User: The target is the flagellar protein FliJ from Rhodospirillales: MLGEIQKDIVGHTGKREADKAYRALVKHRRQWRDARDRVAGAFSRIDQQRRAMELAVRDYEALQRSGGNAGWISGVVLEKIKARAKALDRVTGDMIHKARLAEDRKEQLYRAWRKHEERRRQRERERGMRDLGL
The starting binder is: MAKKISKKLKKVAKELKKVSSKDKKGLKKIRKKFEKIAKEIGKVSDKDLDKLSPDMLILFLLLFRKFMKLFS

A model of the two together, with the target as the first chain:
């Protein structure tokens, strides 16, 4: 997709201006990608933590039910850990929402850049036609 | 308090790695340190629960399972 945008720039603008616009797009794409990757990375890490906590709590509860000695770690400790796991579930839900907003913002930025390049390309065509007396 | 719990838990994990599975005295001493950490977690107030790192609690539960296997 960005490679196609680069080809459009070069095909419809002067070389110097196309290079400048391309460098600006790469900078904005890099900033957007880095922001997206930070959100996705944080979600993946938190979701992995959530799943690991869920499995660990399930294993502990199964040990208690089988008569394993959970008596040396009180039920109060388990309830604290379960409460923390529930809080992590809420954070994970918030991260899913933010990831969707980041994807929507990415799409908005791409569309806005395409419209800007289309206007700039059209102005260059109009200027070139004036210079040729057409 | 939450930072101190995390430090103590990491120290217990390091000590457990160094101790021989045949050193029953050493294992029991480390287990007692772990039990003290469990009591500290149980005393954390509800308003301070978000200060308990998920990574720390995952480590706590992993160590708990190791102790259950070692003393089963």
């Amino acid at each position: 997709m960005l490679g196609e945008i680069q080809k459009d720039i070069v095909g419809h603008t002067g070389k110097r201006e196309a290079d400048k616009a391309y460098r600006a797009l790469v900078k904005h794409r890099r900033q957007w990608r880095d922001a997206r990757d930070r959100v996705a990375g944080a979600f993946s890490r938190i979701d992995q933590q959530r799943r690991a906590m869920e499995l660990a709590v399930r294993d502990y509860e199964a040990l208690q039910r089988s008569g394993g000695n959970a008596g040396w770690i009180s039920g109060v400790v388990l309830e604290k850990i379960k409460a923390r796991a529930k809080a992590l579930d809420r954070v994970t839900g918030d991260m899913i929402h933010k990831a969707r907003l980041a994807e929507d913002r990415k799409e908005q930025l791409y569309r806005a850049w395409r419209k800007h390049e289309e206007r700039r390309r059209q102005r260059e065509r109009e200027r070139g036609m004036r210079d040729l007396g057409l | 308090m939450a930072k101190k719990i995390s430090k103590k838990l990491k120290k217990v994990a390091k000590e457990l790695k160094k101790v021989s599975s045949k050193d029953k005295k050493g294992l029991k001493k480390i287990r007692k340190k772990f039990e003290k950490i469990a009591k500290e977690i149980g005393k954390v107030s509800d308003k301070d629960l978000d200060k308990l790192s998920p990574d720390m609690l995952i480590l706590f539960l992993l160590l708990f399972r190791k102790f259950m296997k070692l003393f089963s």
Where do they meet?

Reply: On a mostly helical face of FliJ running from Gln49 to Leu88, with Trp72 and Ile73 in a loop. The structures and binding effects here are plausible predictions, not measurements.

User: Changes are always the binder's, their contact partners the target's, and the reference is the best design so far. In helix 2, Phe34 touches Trp72 and Ile73, and Ile41 touches Val77; in helix 4, Asp55 hydrogen-bonds to Gln49. Do p.Phe34Met, p.Ile41Gln and p.Asp55Glu together affect binding?

Reply: They seem to: predicted binding weakens, with no reliable pose. Polar glutamine may suit Val77 poorly, but no change is isolated.

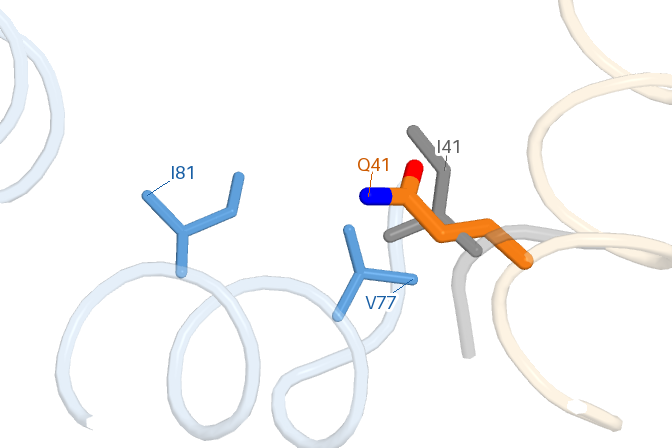
Change p.Ile41Gln overlaid near Val77 and Ile81, with the old side chain gray, the new orange and target residues blue. These views use one predicted model apiece and draw its polar contacts as dashes; the discussion ignores those that don't recur across predictions.

User: Gly42, in helix 2, grazes Val77 and Lys80. Does p.Gly42Trp undermine the reference?

Reply: Yes, it is predicted to, and the placement becomes uncertain. The large ring may crowd the target.

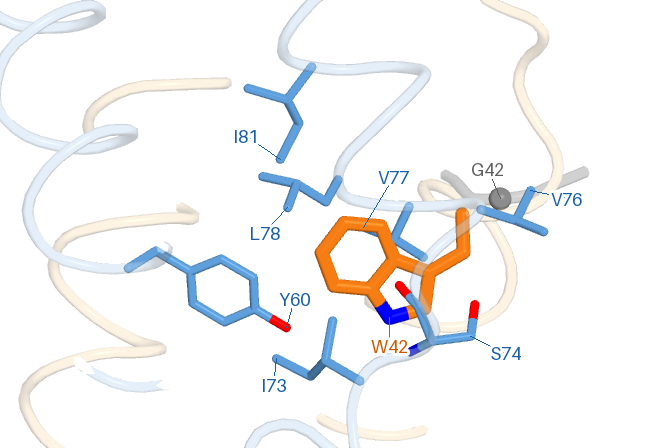
Change p.Gly42Trp overlaid near Ile73, Ser74 and Val77.

User: How does p.Asp55Asn alone, at the Gln49 hydrogen bond, compare in affinity?

Reply: It falls short in the predictions, without a dependable pose. Asparagine can also hydrogen-bond, so the cause is unclear.

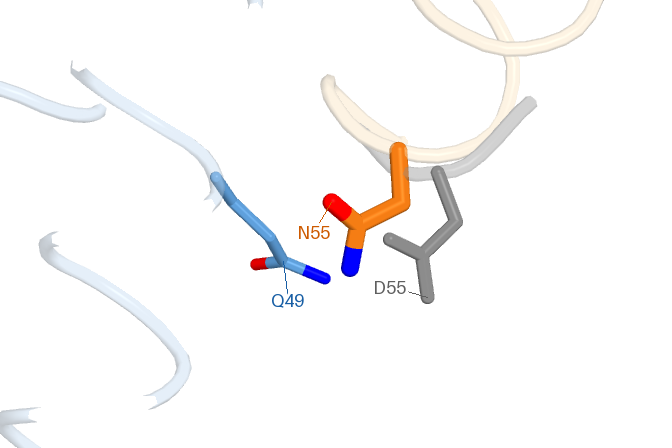
Change p.Asp55Asn overlaid beside Gln49.

User: Ile41 rests on Val77, Asp50 in helix 3 brushes Arg84, and Arg65 in helix 4 forms a salt bridge with Asp59. Would p.Ile41Val, p.Asp50Lys and p.Arg65His make the binder better?

Reply: Probably not; the model looks worse and its pose is doubtful. Lysine could repel Arg84, though any of the three may contribute.

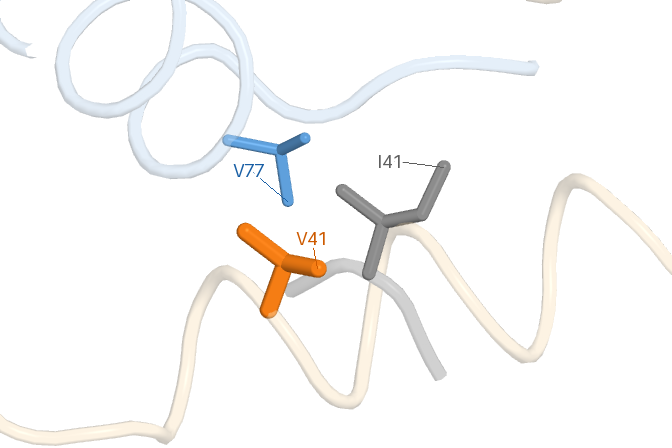
Change p.Ile41Val beside Val77.

User: Ala38, in helix 2, lies against Ile73. Say whether p.Ala38Asn raises binding.

Reply: It doesn't; it lowers predicted binding and leaves no clear pose. A larger, polar group may fit this hydrophobic spot badly.

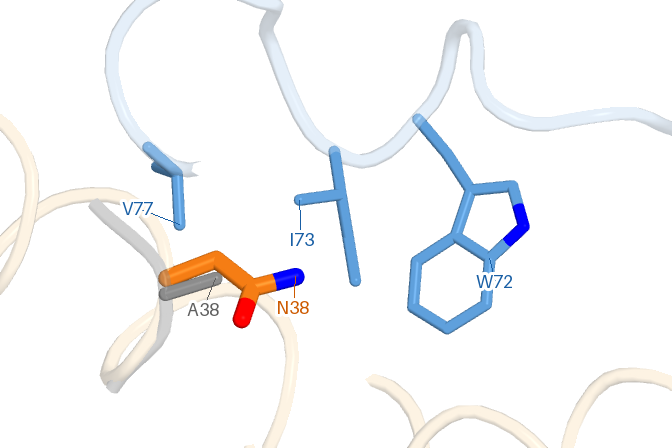
Change p.Ala38Asn overlaid near Trp72, Ile73 and Val77.

User: Leu61, in helix 4, contacts Ala56 and Ile81. Tell me whether p.Leu61Val affects binding.

Reply: It seems to: predicted binding improves, making this the reference. Valine keeps Ala56 and trades Ile81 for Tyr60, while the binder's Ala38, Ile41 and Ile58 each lose a contact. The shorter side chain may let the helix settle more comfortably.

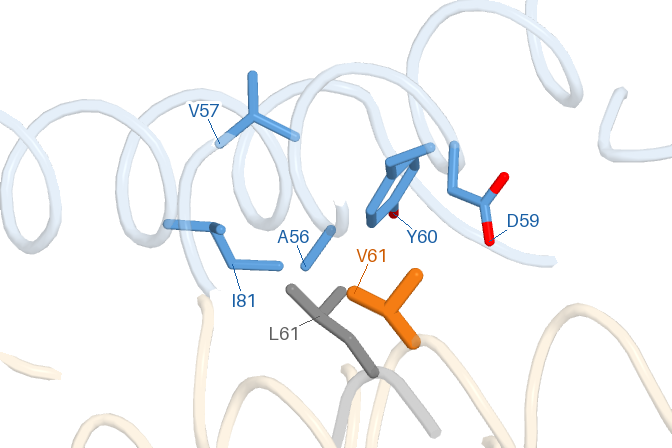
Change p.Leu61Val among Ala56, Tyr60 and Ile81.

User: Arg65 now pairs with Asp59 and touches Leu63. Does p.Arg65Ile undermine the reference?

Reply: Yes, severely in the prediction, and no convincing pose remains. In this setting the binder may depend on that salt bridge.

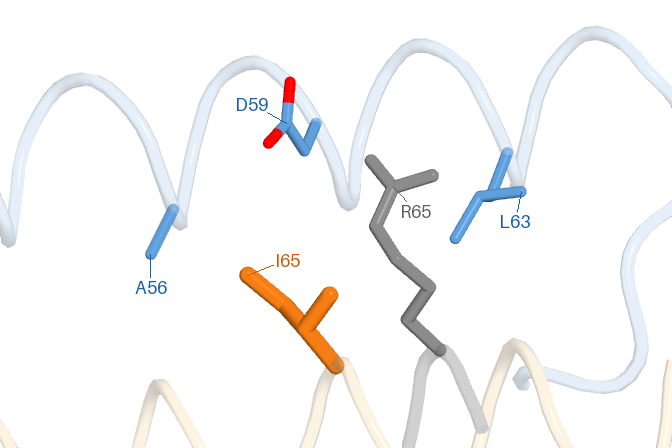
Change p.Arg65Ile near Ala56, Asp59 and Leu63.

User: Ala38 now only skims Ile73 and Val77. How does p.Ala38Leu compare?

Reply: Its predicted affinity falls short. Leucine reaches Trp72 and Val77, but the binder shifts, gaining a salt bridge to Arg84 while losing other contacts with Arg84 and Ile73. As with asparagine, size may be the trouble.

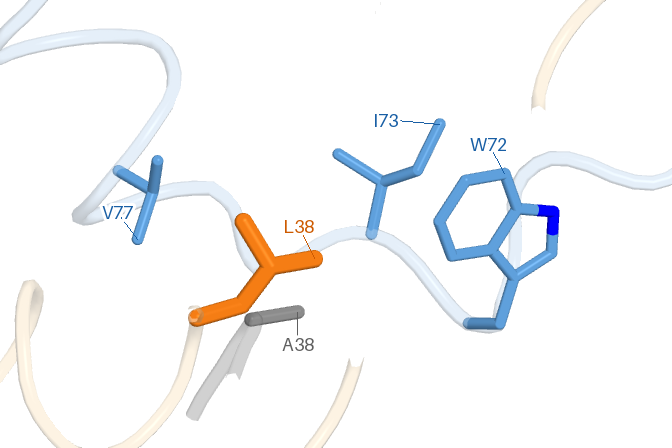
Change p.Ala38Leu beside Trp72, Ile73 and Val77.

User: Arg31, in helix 2, touches Trp72, and Ile41 grazes Val77 and Lys80. Pro54, in helix 4, meets Gln49, Met53, Arg84 and Leu88. Would p.Arg31Lys, p.Ile41Leu and p.Pro54Asn help?

Reply: Probably not; the prediction looks far worse, with no trustworthy pose. The contacts cannot show which change is responsible.

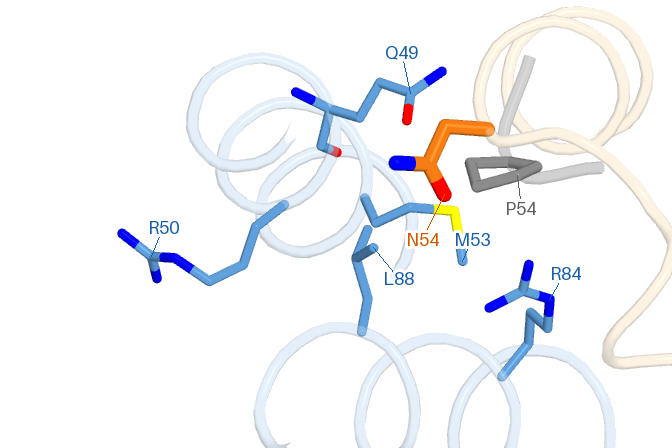
Change p.Pro54Asn overlaid among Gln49, Met53, Arg84 and Leu88.

User: The binder's Leu49, in helix 3, packs against Lys80 and Ala83; Pro54 and Arg65 sit as before. Say whether p.Leu49Phe, p.Pro54Asn and p.Arg65Ile raise binding.

Reply: They don't; predicted binding drops sharply and the pose is unresolved. Losing the Asp59 salt bridge could be enough, and phenylalanine may add crowding.

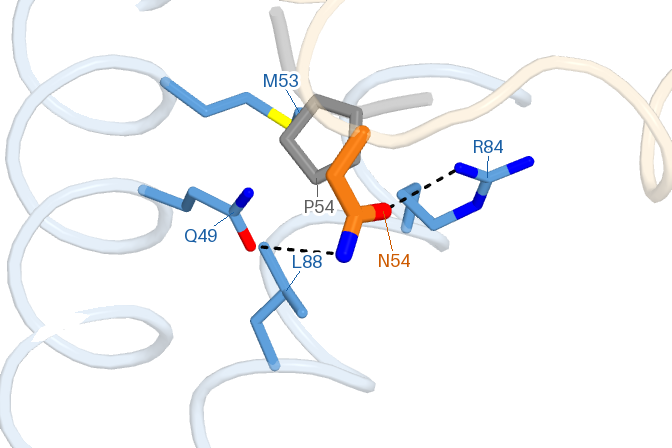
Change p.Pro54Asn near Gln49, Met53, Arg84 and Leu88.

User: Phe64, in helix 4, touches Tyr60, Leu63, Trp72 and Ile73. Tell me whether p.Phe64Ala, with p.Pro54Asn and p.Arg65Ile, affects binding.

Reply: It seems to: predicted binding improves greatly, and all three enter the reference. Asn54 hydrogen-bonds to Gln49 and Arg84, Ala64 retains Tyr60 and Ile73, and Ile65 spreads over Ala56, Asp59, Tyr60 and Leu63. Removing the phenyl ring may let isoleucine lie against the target, which would explain its poor showing beside Phe64. Still, no single change can take the credit.

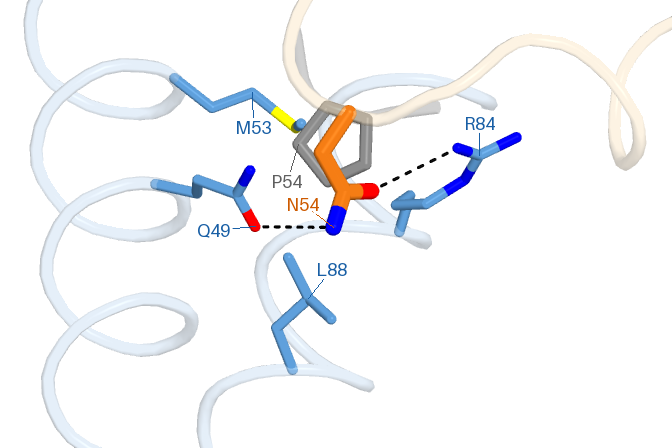
Change p.Pro54Asn with Gln49, Met53, Arg84 and Leu88.

User: Lys28, in helix 2, has no lasting target contact. Does p.Lys28Arg undermine the reference?

Reply: No, it keeps pace in the predictions, so the reference stands. Arginine preserves the charge and likewise finds no steady partner.

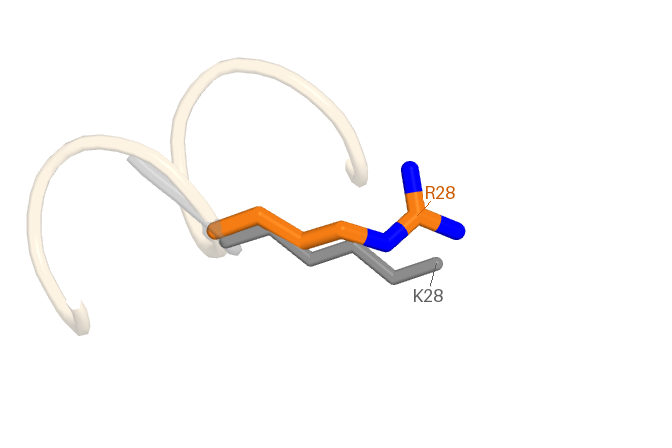
Change p.Lys28Arg, with no target residue close enough to draw.

User: Glu35, in helix 2, touches Trp72, the backbone of loop residue Leu52 bonds to Arg84, and Ile65 covers the Ala56 to Leu63 patch. How does the variant with p.Glu35Phe, p.Leu52Tyr and p.Ile65Arg compare?

Reply: It falls far short in predicted affinity. Phe35 and Tyr52 keep the old contacts, but Arg65 touches only Asp59, without a salt bridge, and the binder's Asp50 loses its backbone bond to Arg84. Reduced packing at 65 is a plausible, unisolated cause.

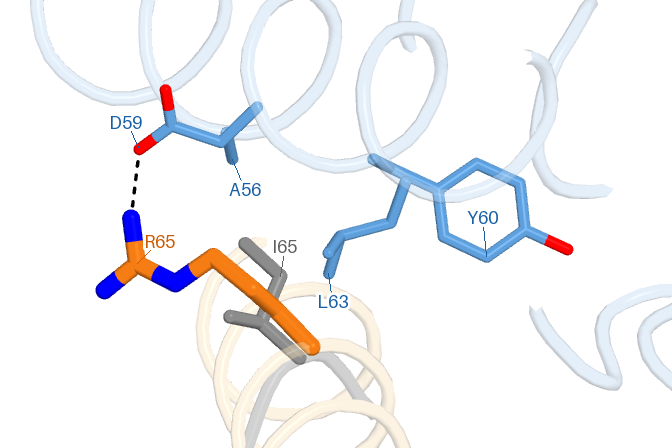
Change p.Ile65Arg near Ala56, Asp59, Tyr60 and Leu63.

User: Gly42 now just brushes Val77. Would p.Gly42Glu make the binder better?

Reply: Probably not; predicted binding looks unchanged, so glycine stays. Glutamate reaches Ser74 while the binder's Asp46 loses packing against Lys80, perhaps an even trade.

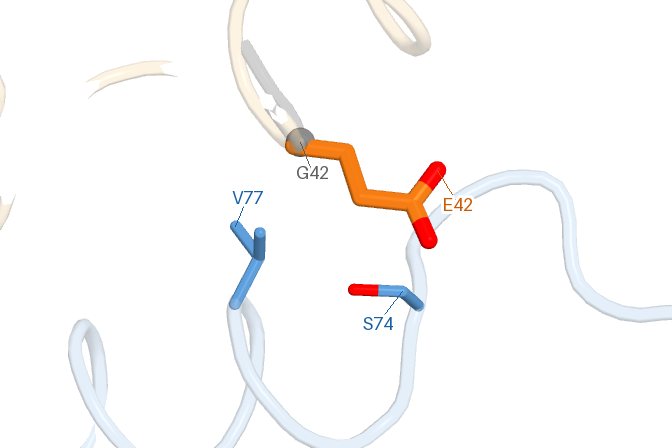
Change p.Gly42Glu beside Ser74 and Val77.

User: Leu49 touches Lys80 and bonds to Arg84 through its backbone. Asp55 bonds to the target's Gln49, and Ile58, in helix 4, contacts Gln49, Ala52 and Met53. Say whether p.Leu49Arg, p.Asp55Gln and p.Ile58Leu raise binding.

Reply: They don't; predicted binding falls steeply, with no credible pose. Arginine near Lys80 and Arg84 may be repelled, though the other changes could matter too.

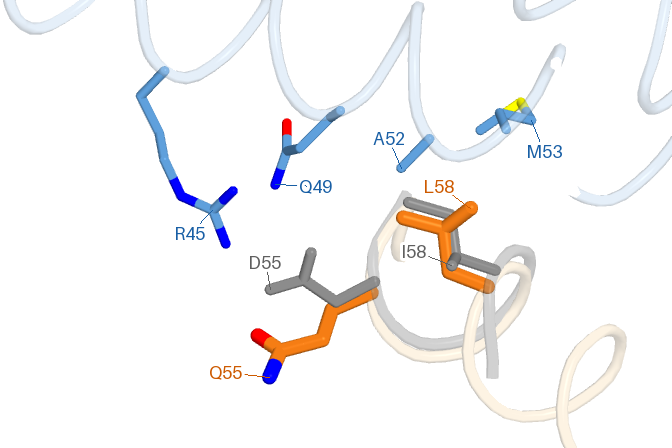
Changes p.Ile58Leu and p.Asp55Gln overlaid near Gln49, Ala52 and Met53.

User: Tell me whether p.Asp55Tyr, at that Gln49 bond, affects binding.

Reply: It doesn't appear to in the model, and aspartate stays. Tyrosine makes no steady contact, so the bond seems dispensable here, perhaps because Asn54 now also holds Gln49.

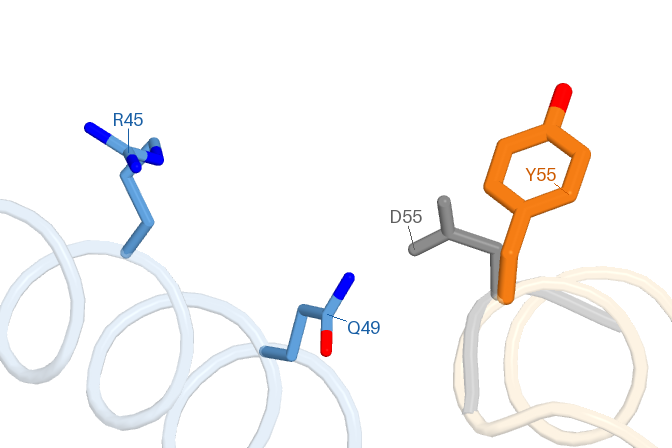
Change p.Asp55Tyr near Arg45 and Gln49.

User: Phe34 touches Trp72, Asp46 in helix 3 forms a salt bridge with Lys80, and Leu57 in helix 4 contacts Met53, Ile81 and Arg84. Do p.Phe34Trp, p.Asp46Leu and p.Leu57Glu undermine the reference?

Reply: Yes, heavily in the prediction, leaving the pose uncertain. Removing a charge pair and putting a charge against hydrophobic residues could both hurt.

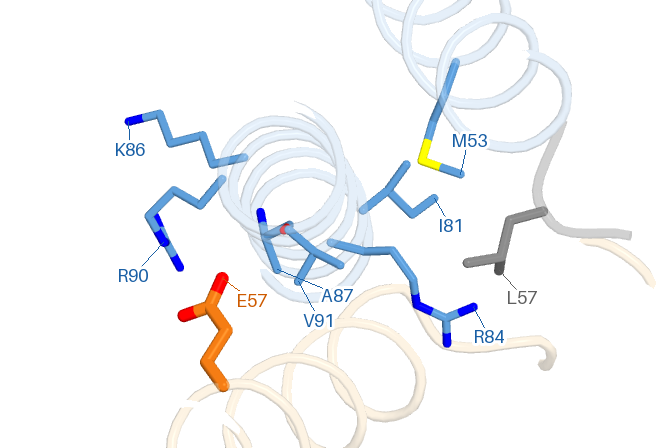
Change p.Leu57Glu overlaid near Met53, Ile81 and Arg84.

User: Met68, in helix 4, touches Tyr60, Leu63, Gln64 and Trp72. How does p.Met68Ala compare?

Reply: It matches the reference closely in predicted affinity and is not kept. Alanine only grazes Leu63, Asn69 and Trp72, suggesting methionine's packing adds little.

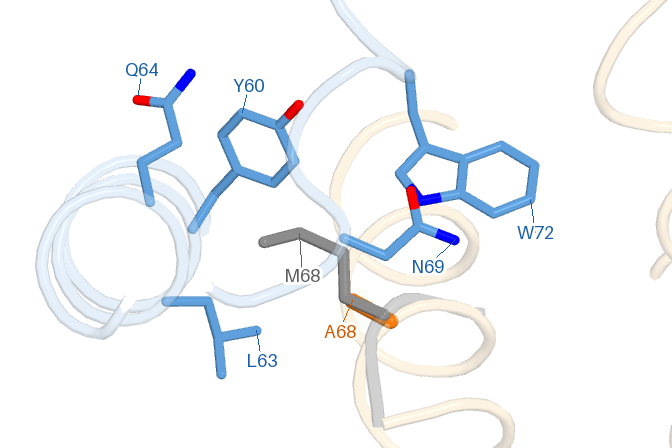
Change p.Met68Ala near Leu63, Asn69 and Trp72.

User: Which design is best overall?

Reply: The one carrying p.Pro54Asn, p.Leu61Val, p.Phe64Ala and p.Arg65Ile, which is predicted to bind far better than the start, with a confident interface.
Its sequence is: MAKKISKKLKKVAKELKKVSSKDKKGLKKIRKKFEKIAKEIGKVSDKDLDKLSNDMLILFVLLAIKFMKLFS

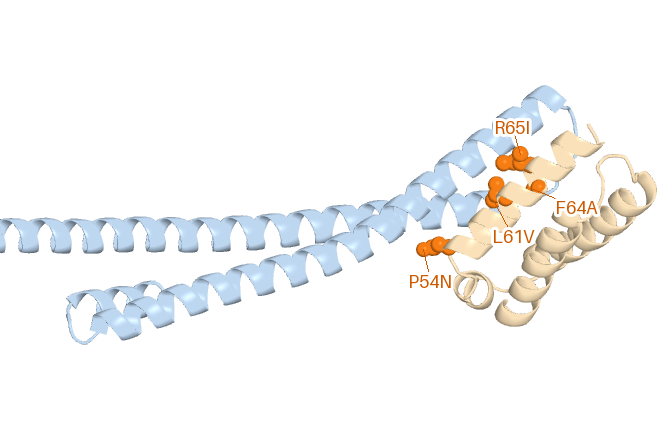
The final complex, with the target pale blue, the binder pale orange and changed side chains as orange spheres.

User: What does this target want from a binder?

Reply: The predictions favor compact hydrophobic side chains along helix 4: Val61 against the target's Ala56 and Ile73, and Ile65, accompanied by Ala64, over Ala56, Tyr60 and Leu63. In the same combination, polar Asn54 bonds to Gln49 and Arg84.

The best model also keeps Leu57 and Ile58 against the target's Met53, Phe34 against Trp72 and Ile41 against Val77. The binder's Asp46 pairs with Lys80, and its backbone at 49, 50 and 52 holds Arg84. None of these was varied alone. In the best design, binder positions 28, 42, 55 and 68 each tolerate the one substitution tried.

The predictions argue against enlarging Ala38, putting tryptophan at 42, or using Ile65 while Phe64 remains. More tentatively, they disfavor positive charge facing the target's Lys80 and Arg84, and negative charge at binder position 57.